The binder covers a surface of a NUDIX domain-containing protein from Devosiaceae that comprises an exposed strand, the neighbouring loops and the acidic end of a helix. All structures are modelled, and the effect of each mutation on binding is judged by computation rather than experiment.

Target sequence: MISVDMAGGRFNFRVAGIAVRAGHVLVHRAHWDSHWSLPGGRIELGEESAVALAREIEEELGVTAQVGSLRFVMENFFVDRGRRFHEIGFYYDVTLPDRFPFREDGGVCHFCEDGDARLEFKWVPMASASLDAINFQPARLRGRMGELGAPVHIAHDERAS

Starting minibinder, the first parent sequence: DDDDIDGDDFVYQQFRVQVLDADDDPDTGKKTMIFRVEKLTGEAFTDADLNTVASVVRRKFRREFPGVRGFIHVFPDPAGNPPNILMVVVEAN

The predicted pose of the binder on its target:
């Protein structure tokens, strides 16, 4: 995992996937979290980010996904449990096989375990209001995941409050 | 112990859980259990309900296949999609 302690904080480099089906995006959370986010995870040193994303999706969803275009590059500056973070995130389009569950009622459709965490997955409408209702993170992507074109850079400093 | 989940058709809290299939494919090593889960109130499953269901099916899977962690897939009931019935598949390699 590319996650490094430095004087004054921690640097992370991570990857996440935007999987879309029927106007819905796949989101996940650990059972103890209060917010939902995109599936993804850690990039290993020397590993291309798209390869890391495919690996993480197989590990969490149990299916082989097609990783498509890079959509967003995020710089995120935040504090978590008293520790400062500087995070770079790559966000790719992802296509999941048809056999991966989809539920129109919006209930949890998939569970997996990651260490002590129980991960929950569900499909939610991509509209900003739906993402707001579940406290989707990163907030700057709410309502933008259907945009087309070249990758967009976004910088977000959560420390300035 | 796990007496509250004995057998292939049991009730846990407000849920009837039926084990429809359990398979260990000798060619691929793939392990699968298929469950039909009914919420006896007739109401739709909440997220809290689904977490309880996940816990129960996970416990059954671990009894059948000790030491193996599975993915839990939750599907609508193929026989008409009533809101209080789900098909749950647990599988691992």
């Amino acid at each position: 995992m590319i996650s490094v302690d430095m004087a004054g904080g921690r640097f992370n480099f991570r990857v996440a996937g935007i999987a879309v089906r029927a106007g819905h995006v796949l989101v996940h959370r650990a059972h103890w979290d209060s917010h939902w986010s995109l599936p993804g995870g850690r990039i290993e040193l020397g590993e291309e980010s798209a390869v890391a994303l495919a690996r993480e999706i197989e590990e969490e969803l149990g299916v082989t996904a097609q990783v498509g275009s890079l959509r967003f590059v995020m710089e995120n500056f935040f504090v978590d449990r008293g520790r400062r973070f500087h995070e770079i995130g790559f966000y790719y389009d992802v296509t999941l096989p048809d056999r991966f569950p989809f539920r129109e009622d919006g209930g949890v459709c998939h569970f997996c375990e990651d260490g002590d965490a129980r991960l929950e997955f569900k499909w939610v409408p991509m509209a900003s209001a739906s993402l707001d209702a579940i406290n989707f993170q990163p907030a700057r992507l709410r309502g933008r995941m259907g945009e087309l074109g070249a990758p967009v850079h976004i910088a977000h400093d959560e420390r300035a409050s | 112990d796990d007496d509250d989940i004995d057998g292939d058709d049991f009730v846990y809290q407000q849920f009837r859980v039926q084990v429809l299939d359990a398979d260990d494919d000798p060619d691929t090593g793939k392990k699968t259990m298929i469950f039909r889960v009914e919420k006896l109130t007739g109401e739709a499953f909440t997220d809290a309900d689904l977490n309880t269901v996940a816990s129960v099916v996970r416990r059954k899977f671990r009894r059948e296949f000790p030491g193996v962690r599975g993915f839990i897939h939750v599907f609508p009931d193929p026989a008409g999609n009533p809101p209080n019935i789900l098909m749950v598949v647990v599988e691992a390699n």

Initially, the binder's fourth strand pairs through Ile72 and Val74 with target Phe111 and Cys109. Its first helix lies alongside, with Arg58 and Arg62 forming salt bridges to target Glu113.

## Mutant 1: V74F

With V74F, predicted affinity is much lower. Binder Val74 touches target Arg103, Cys109 and Phe111, whereas phenylalanine contacts only Phe111, in a different pose. The ring is probably too bulky for the original strand pairing.

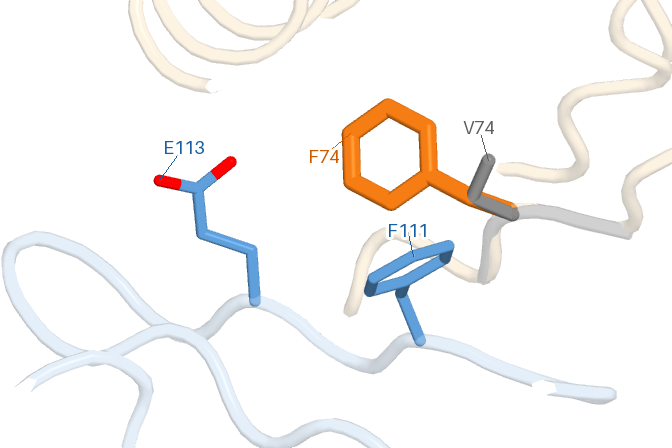
V74F near target Phe111 and Glu113, with the old binder overlaid on the new pose (old side chain gray, new orange, target residues blue). These views use one predicted model apiece and draw its polar contacts as dashes; the text counts only contacts that most of the models share.

## Mutant 2: R58I

The helix mutation R58I is predicted to be tolerated. The binder loses this salt bridge to target Glu113, but also removes a positive charge from beside target Arg118, to which its Asn51 and Ser55 now hydrogen-bond. These effects may cancel, and the parent sequence is retained.

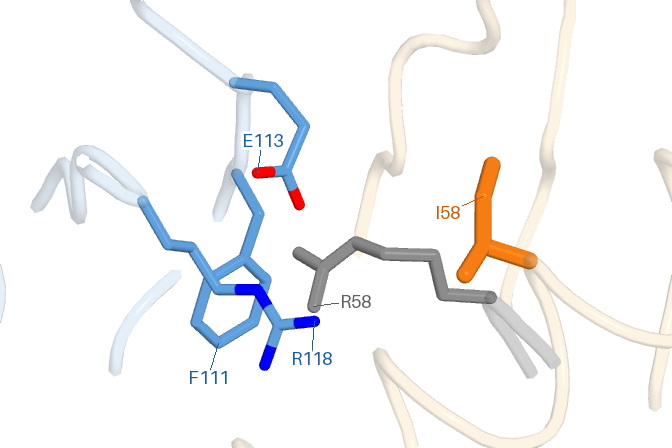
R58I with target Phe111, Glu113 and Arg118.

## Mutant 3: A54W and R62K

Together, A54W and R62K score far below the parent sequence. Lysine preserves the salt bridge to target Glu113, while tryptophan extends alanine's contact with target Phe111 to Glu113 and Arg118. However, the pose shifts and binder Leu50 loses its packing. The indole may displace the helix, although neither mutation is tested alone.

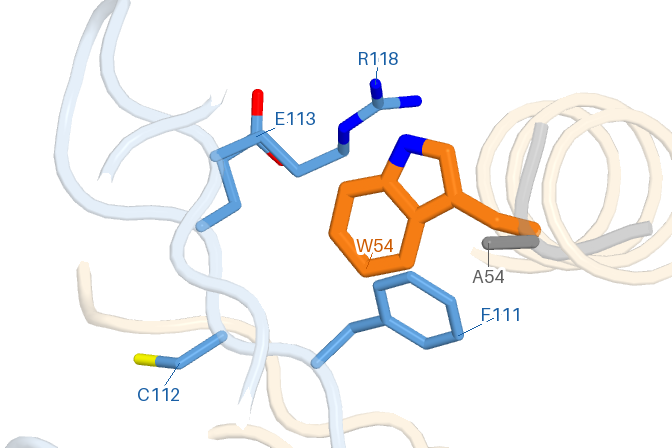
A54W beside target Phe111, Cys112, Glu113 and Arg118.

## Mutant 4: F75Q

F75Q is computed to be strongly unfavorable. The binder's phenylalanine rests against target Pro101, while glutamine finds no lasting partner. This suggests that the proline ring is better served by a nonpolar neighbour.

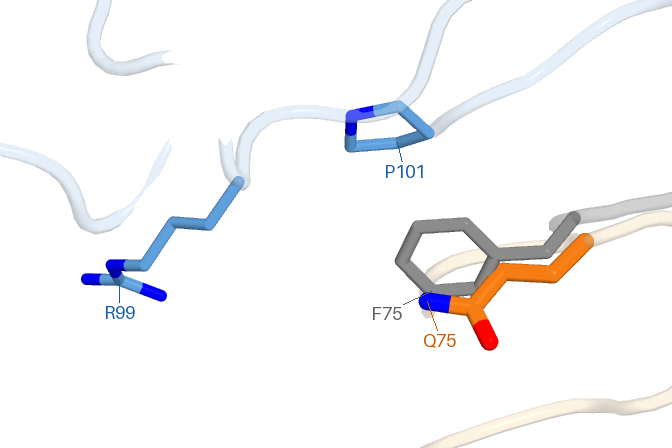
F75Q near target Arg99 and Pro101.

## Mutant 5: A54E and D77Y

Predicted affinity is higher with A54E and D77Y. Binder Glu54 keeps alanine's contact with target Phe111 and adds a salt bridge to target Arg118, while strand position 77 has no persistent contact before or after. Charge pairing is a plausible explanation, but the two contributions cannot be separated. Both mutations enter the parent sequence.

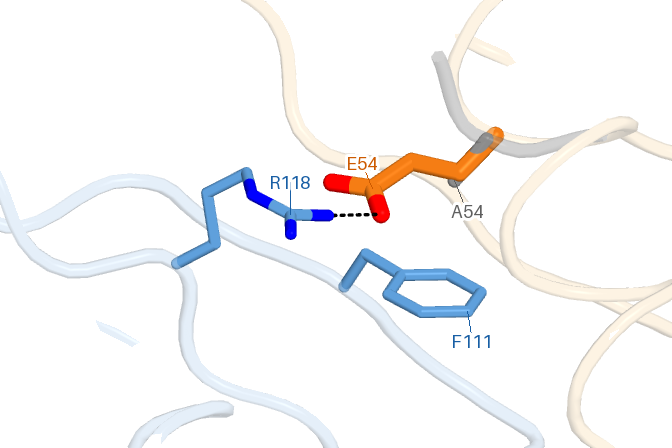
A54E with target Phe111 and Arg118.

## Mutant 6: E91I

E91I, in the binder's fifth strand, is predicted to be damaging. Isoleucine gives up glutamate's salt bridge to target Arg99 without making a replacement contact. The pose also moves, breaking the bridge between binder Arg58 and target Glu113.

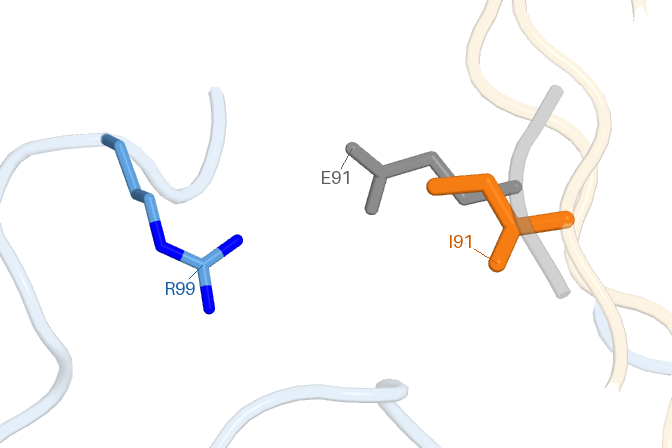
E91I and target Arg99.

## Mutant 7: E91F

At the same position, E91F scores above the parent sequence and is carried forward. The bridge to target Arg99 is again lost, but the ring lies against target Gly62, whose backbone also gains a hydrogen bond with binder Asn93. Glycine leaves its backbone exposed, which may suit a flat aromatic partner.

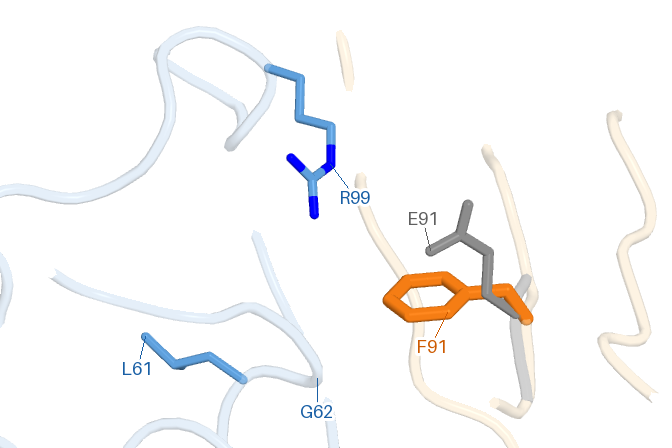
E91F among target Leu61, Gly62 and Arg99.

## Mutant 8: P76V

P76V leaves predicted affinity essentially unchanged and is not adopted. Binder Pro76 touches target Arg103 but has no backbone NH to donate. Valine forms a backbone hydrogen bond with target Cys109 and nestles against Cys109 and Phe111. The pose shifts, costing binder Arg69 its target contacts, which may offset the gain.

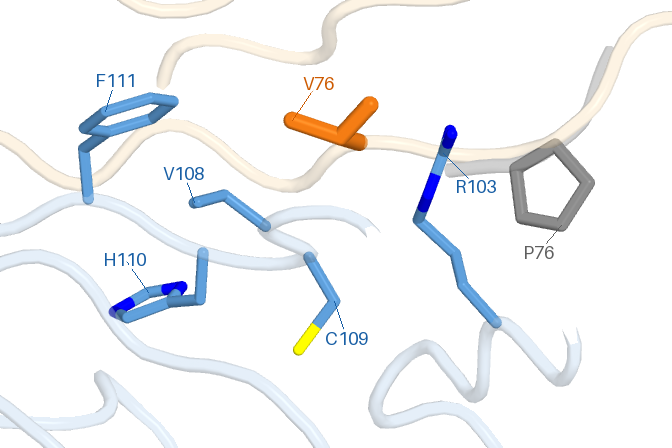
P76V near target Arg103, Cys109 and Phe111, with the old binder overlaid on the new pose.

## Mutant 9: L50W and R69H

The combination of L50W and R69H is predicted to be severely damaging. In the parent, helix residue Leu50 touches target Gly107 and Val108, and loop residue Arg69 contacts target Glu113 and Gly115. The mutant cannot be placed reliably, so its contacts do not reveal which mutation is responsible.

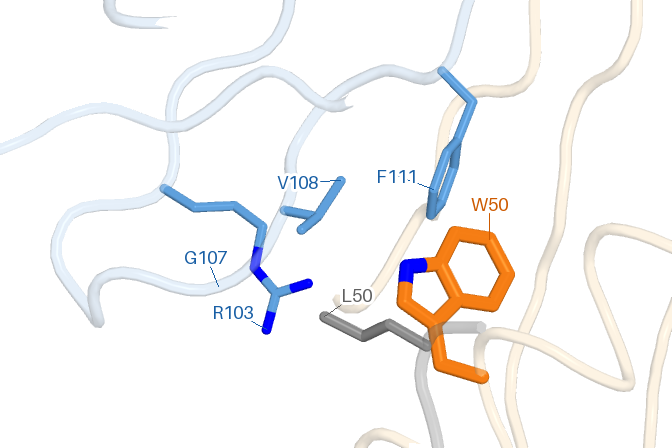
L50W with target Arg103, Gly107, Val108 and Phe111.

## Mutant 10: F91L

Predicted affinity is far lower for F91L. Leucine fails to maintain the ring's contact with target Gly62, and binder Asn93 loses its hydrogen bond there. Taken with the isoleucine result, this suggests that shape matters here more than hydrophobicity alone.

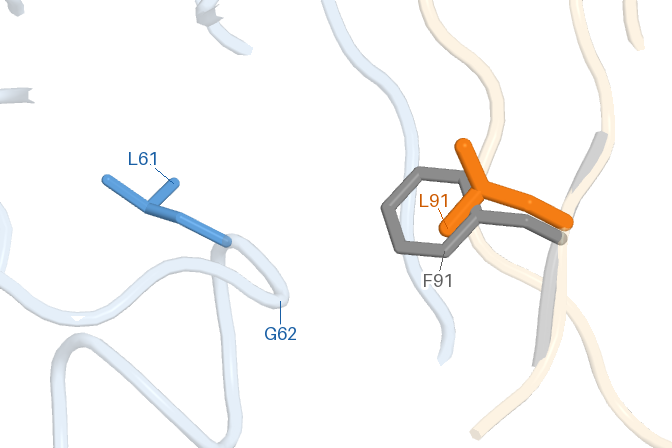
F91L beside target Leu61 and Gly62.

## Mutant 11: E54N and H73F

E54N with H73F is computed to be highly unfavorable. Asparagine still touches target Phe111 but cannot form the salt bridge to Arg118. Phenylalanine loses binder His73's hydrogen bond to target His110 and its contacts with Phe100 and Pro101, and the pose shifts. Either mutation could account for the decline.

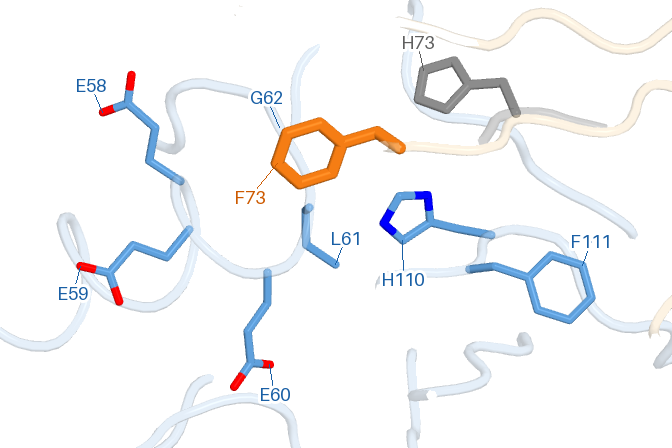
H73F near target Glu59, Glu60 and His110, with the old binder overlaid on the new pose.

## Mutant 12: P76L

P76L is predicted to be advantageous and joins the parent sequence. Like valine, leucine trades proline's contact with target Arg103 for backbone bonding to Cys109 and packing against Cys109 and Phe111. The strand pairing slides, so that binder Ile72 now partners target Glu113. Leucine's longer reach may fill the site better, although its contacts do not distinguish it from valine.

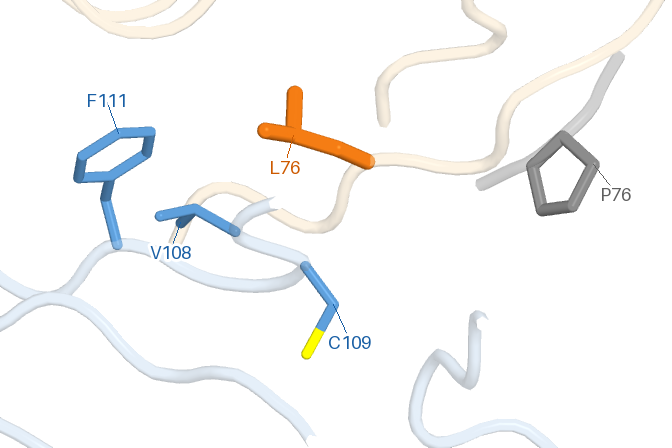
P76L with target Val108, Cys109 and Phe111, with the old binder overlaid on the new pose.

## Mutant 13: R58I

In this new parent sequence, R58I scores far below arginine. Isoleucine still touches target Glu113, but the salt bridge is gone and the binder adopts another pose. The bridge may matter more now that binder Arg69 has left Glu113, so the earlier tolerance appears to depend on context.

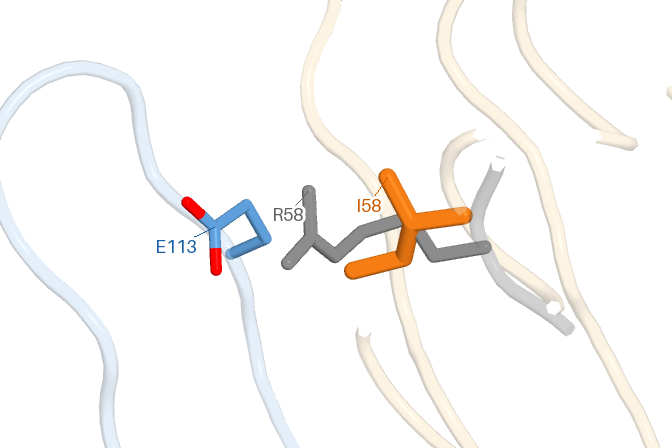
R58I beside target Glu113.

## Mutant 14: R58I and L76V

Combining R58I with L76V makes predicted affinity much lower. The mutations remove the binder's Arg58 bridge to target Glu113 and shorten the side chain facing target Cys109 and Phe111. No trustworthy pose emerges, and since R58I alone is very damaging in the model, valine's share is unclear.

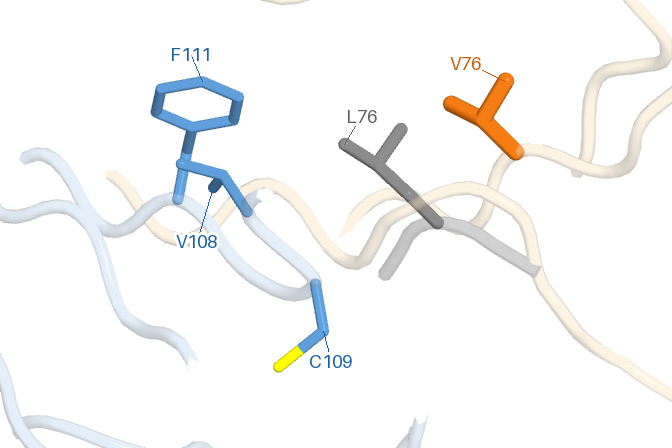
L76V near target Val108, Cys109 and Phe111, with the mutant overlaid on the earlier design's pose.

## Mutant 15: F71A

The loop mutation F71A scores level with the parent sequence and is not kept. Binder Phe71 touches target Glu59, Cys112 and Asp114, while alanine retains only Asp114. The ring apparently contributes little in these largely acidic surroundings.

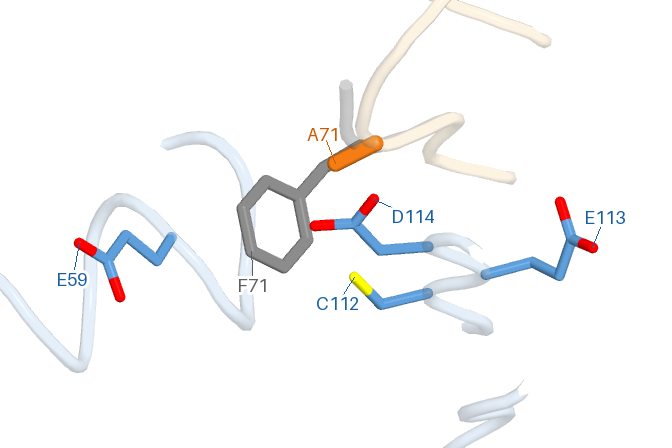
F71A among target Glu59, Cys112, Glu113 and Asp114.

## Mutant 16: F75M

F75M is predicted to be tolerated, and the parent sequence stays unchanged. Binder Phe75 now sits among target Val63, Phe100, Pro101 and His110, and methionine keeps all but Val63. A flexible nonpolar chain thus seems able to stand in for the ring.

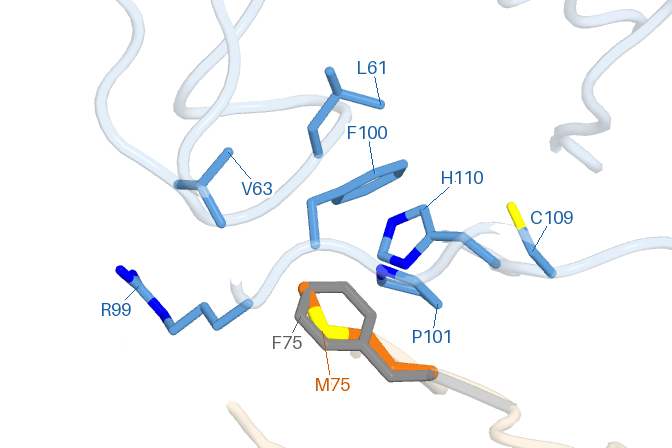
F75M with target Val63, Phe100, Pro101 and His110.

## Mutant 17: F75H

F75H is computed to be unfavorable. Histidine packs much as methionine does and adds hydrogen bonds to target His110 and the Leu61 backbone, but binder His73 loses its own bond to His110. That competition, and the burial of a polar ring, may outweigh the new bonds.

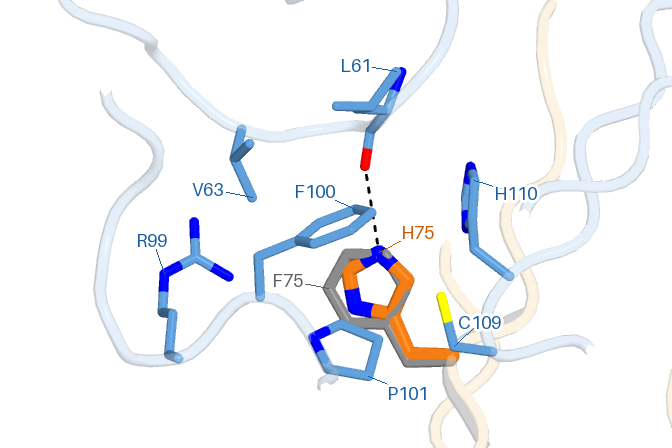
F75H with target Leu61, Phe100, Pro101 and His110.

## What the target wants from a binder

The best design is mutant 12, which carries A54E, P76L, D77Y and E91F and has a much higher predicted affinity than the starting binder.

Final sequence: DDDDIDGDDFVYQQFRVQVLDADDDPDTGKKTMIFRVEKLTGEAFTDADLNTVESVVRRKFRREFPGVRGFIHVFLYPAGNPPNILMVVVFAN

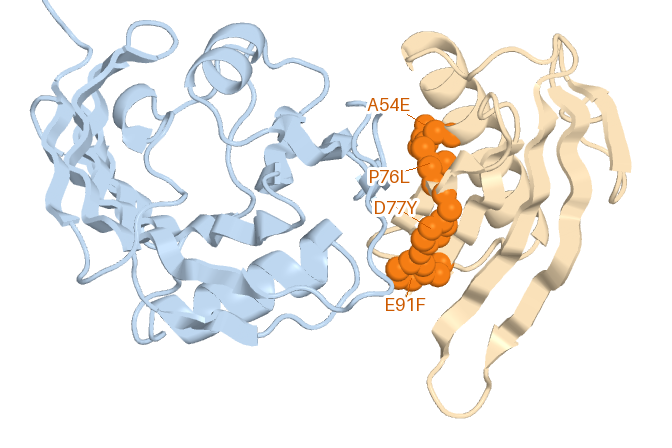
The final complex, with the target pale blue, the binder pale orange and side chains that differ from the start as orange spheres.

The predictions favor a binder strand whose backbone, at Ile72, Val74 and Leu76, pairs with target residues Cys109 to Glu113. They prefer leucine to proline at binder position 76, a large nonpolar side chain at 75 facing target Phe100 and Pro101, and phenylalanine at 91 over target Gly62.

On the helix, they favor Arg58 opposite target Glu113. Binder Glu54 complements target Arg118, His73 bonds to target His110, and Tyr77 ends up against target Pro101, although none of these is tested alone. The ring of binder Phe71 appears dispensable.

The model disfavors phenylalanine at binder position 74, glutamine or histidine at 75, and isoleucine or leucine at 91. Tryptophan at 50 or 54 also warrants caution, though each appears only alongside a second mutation.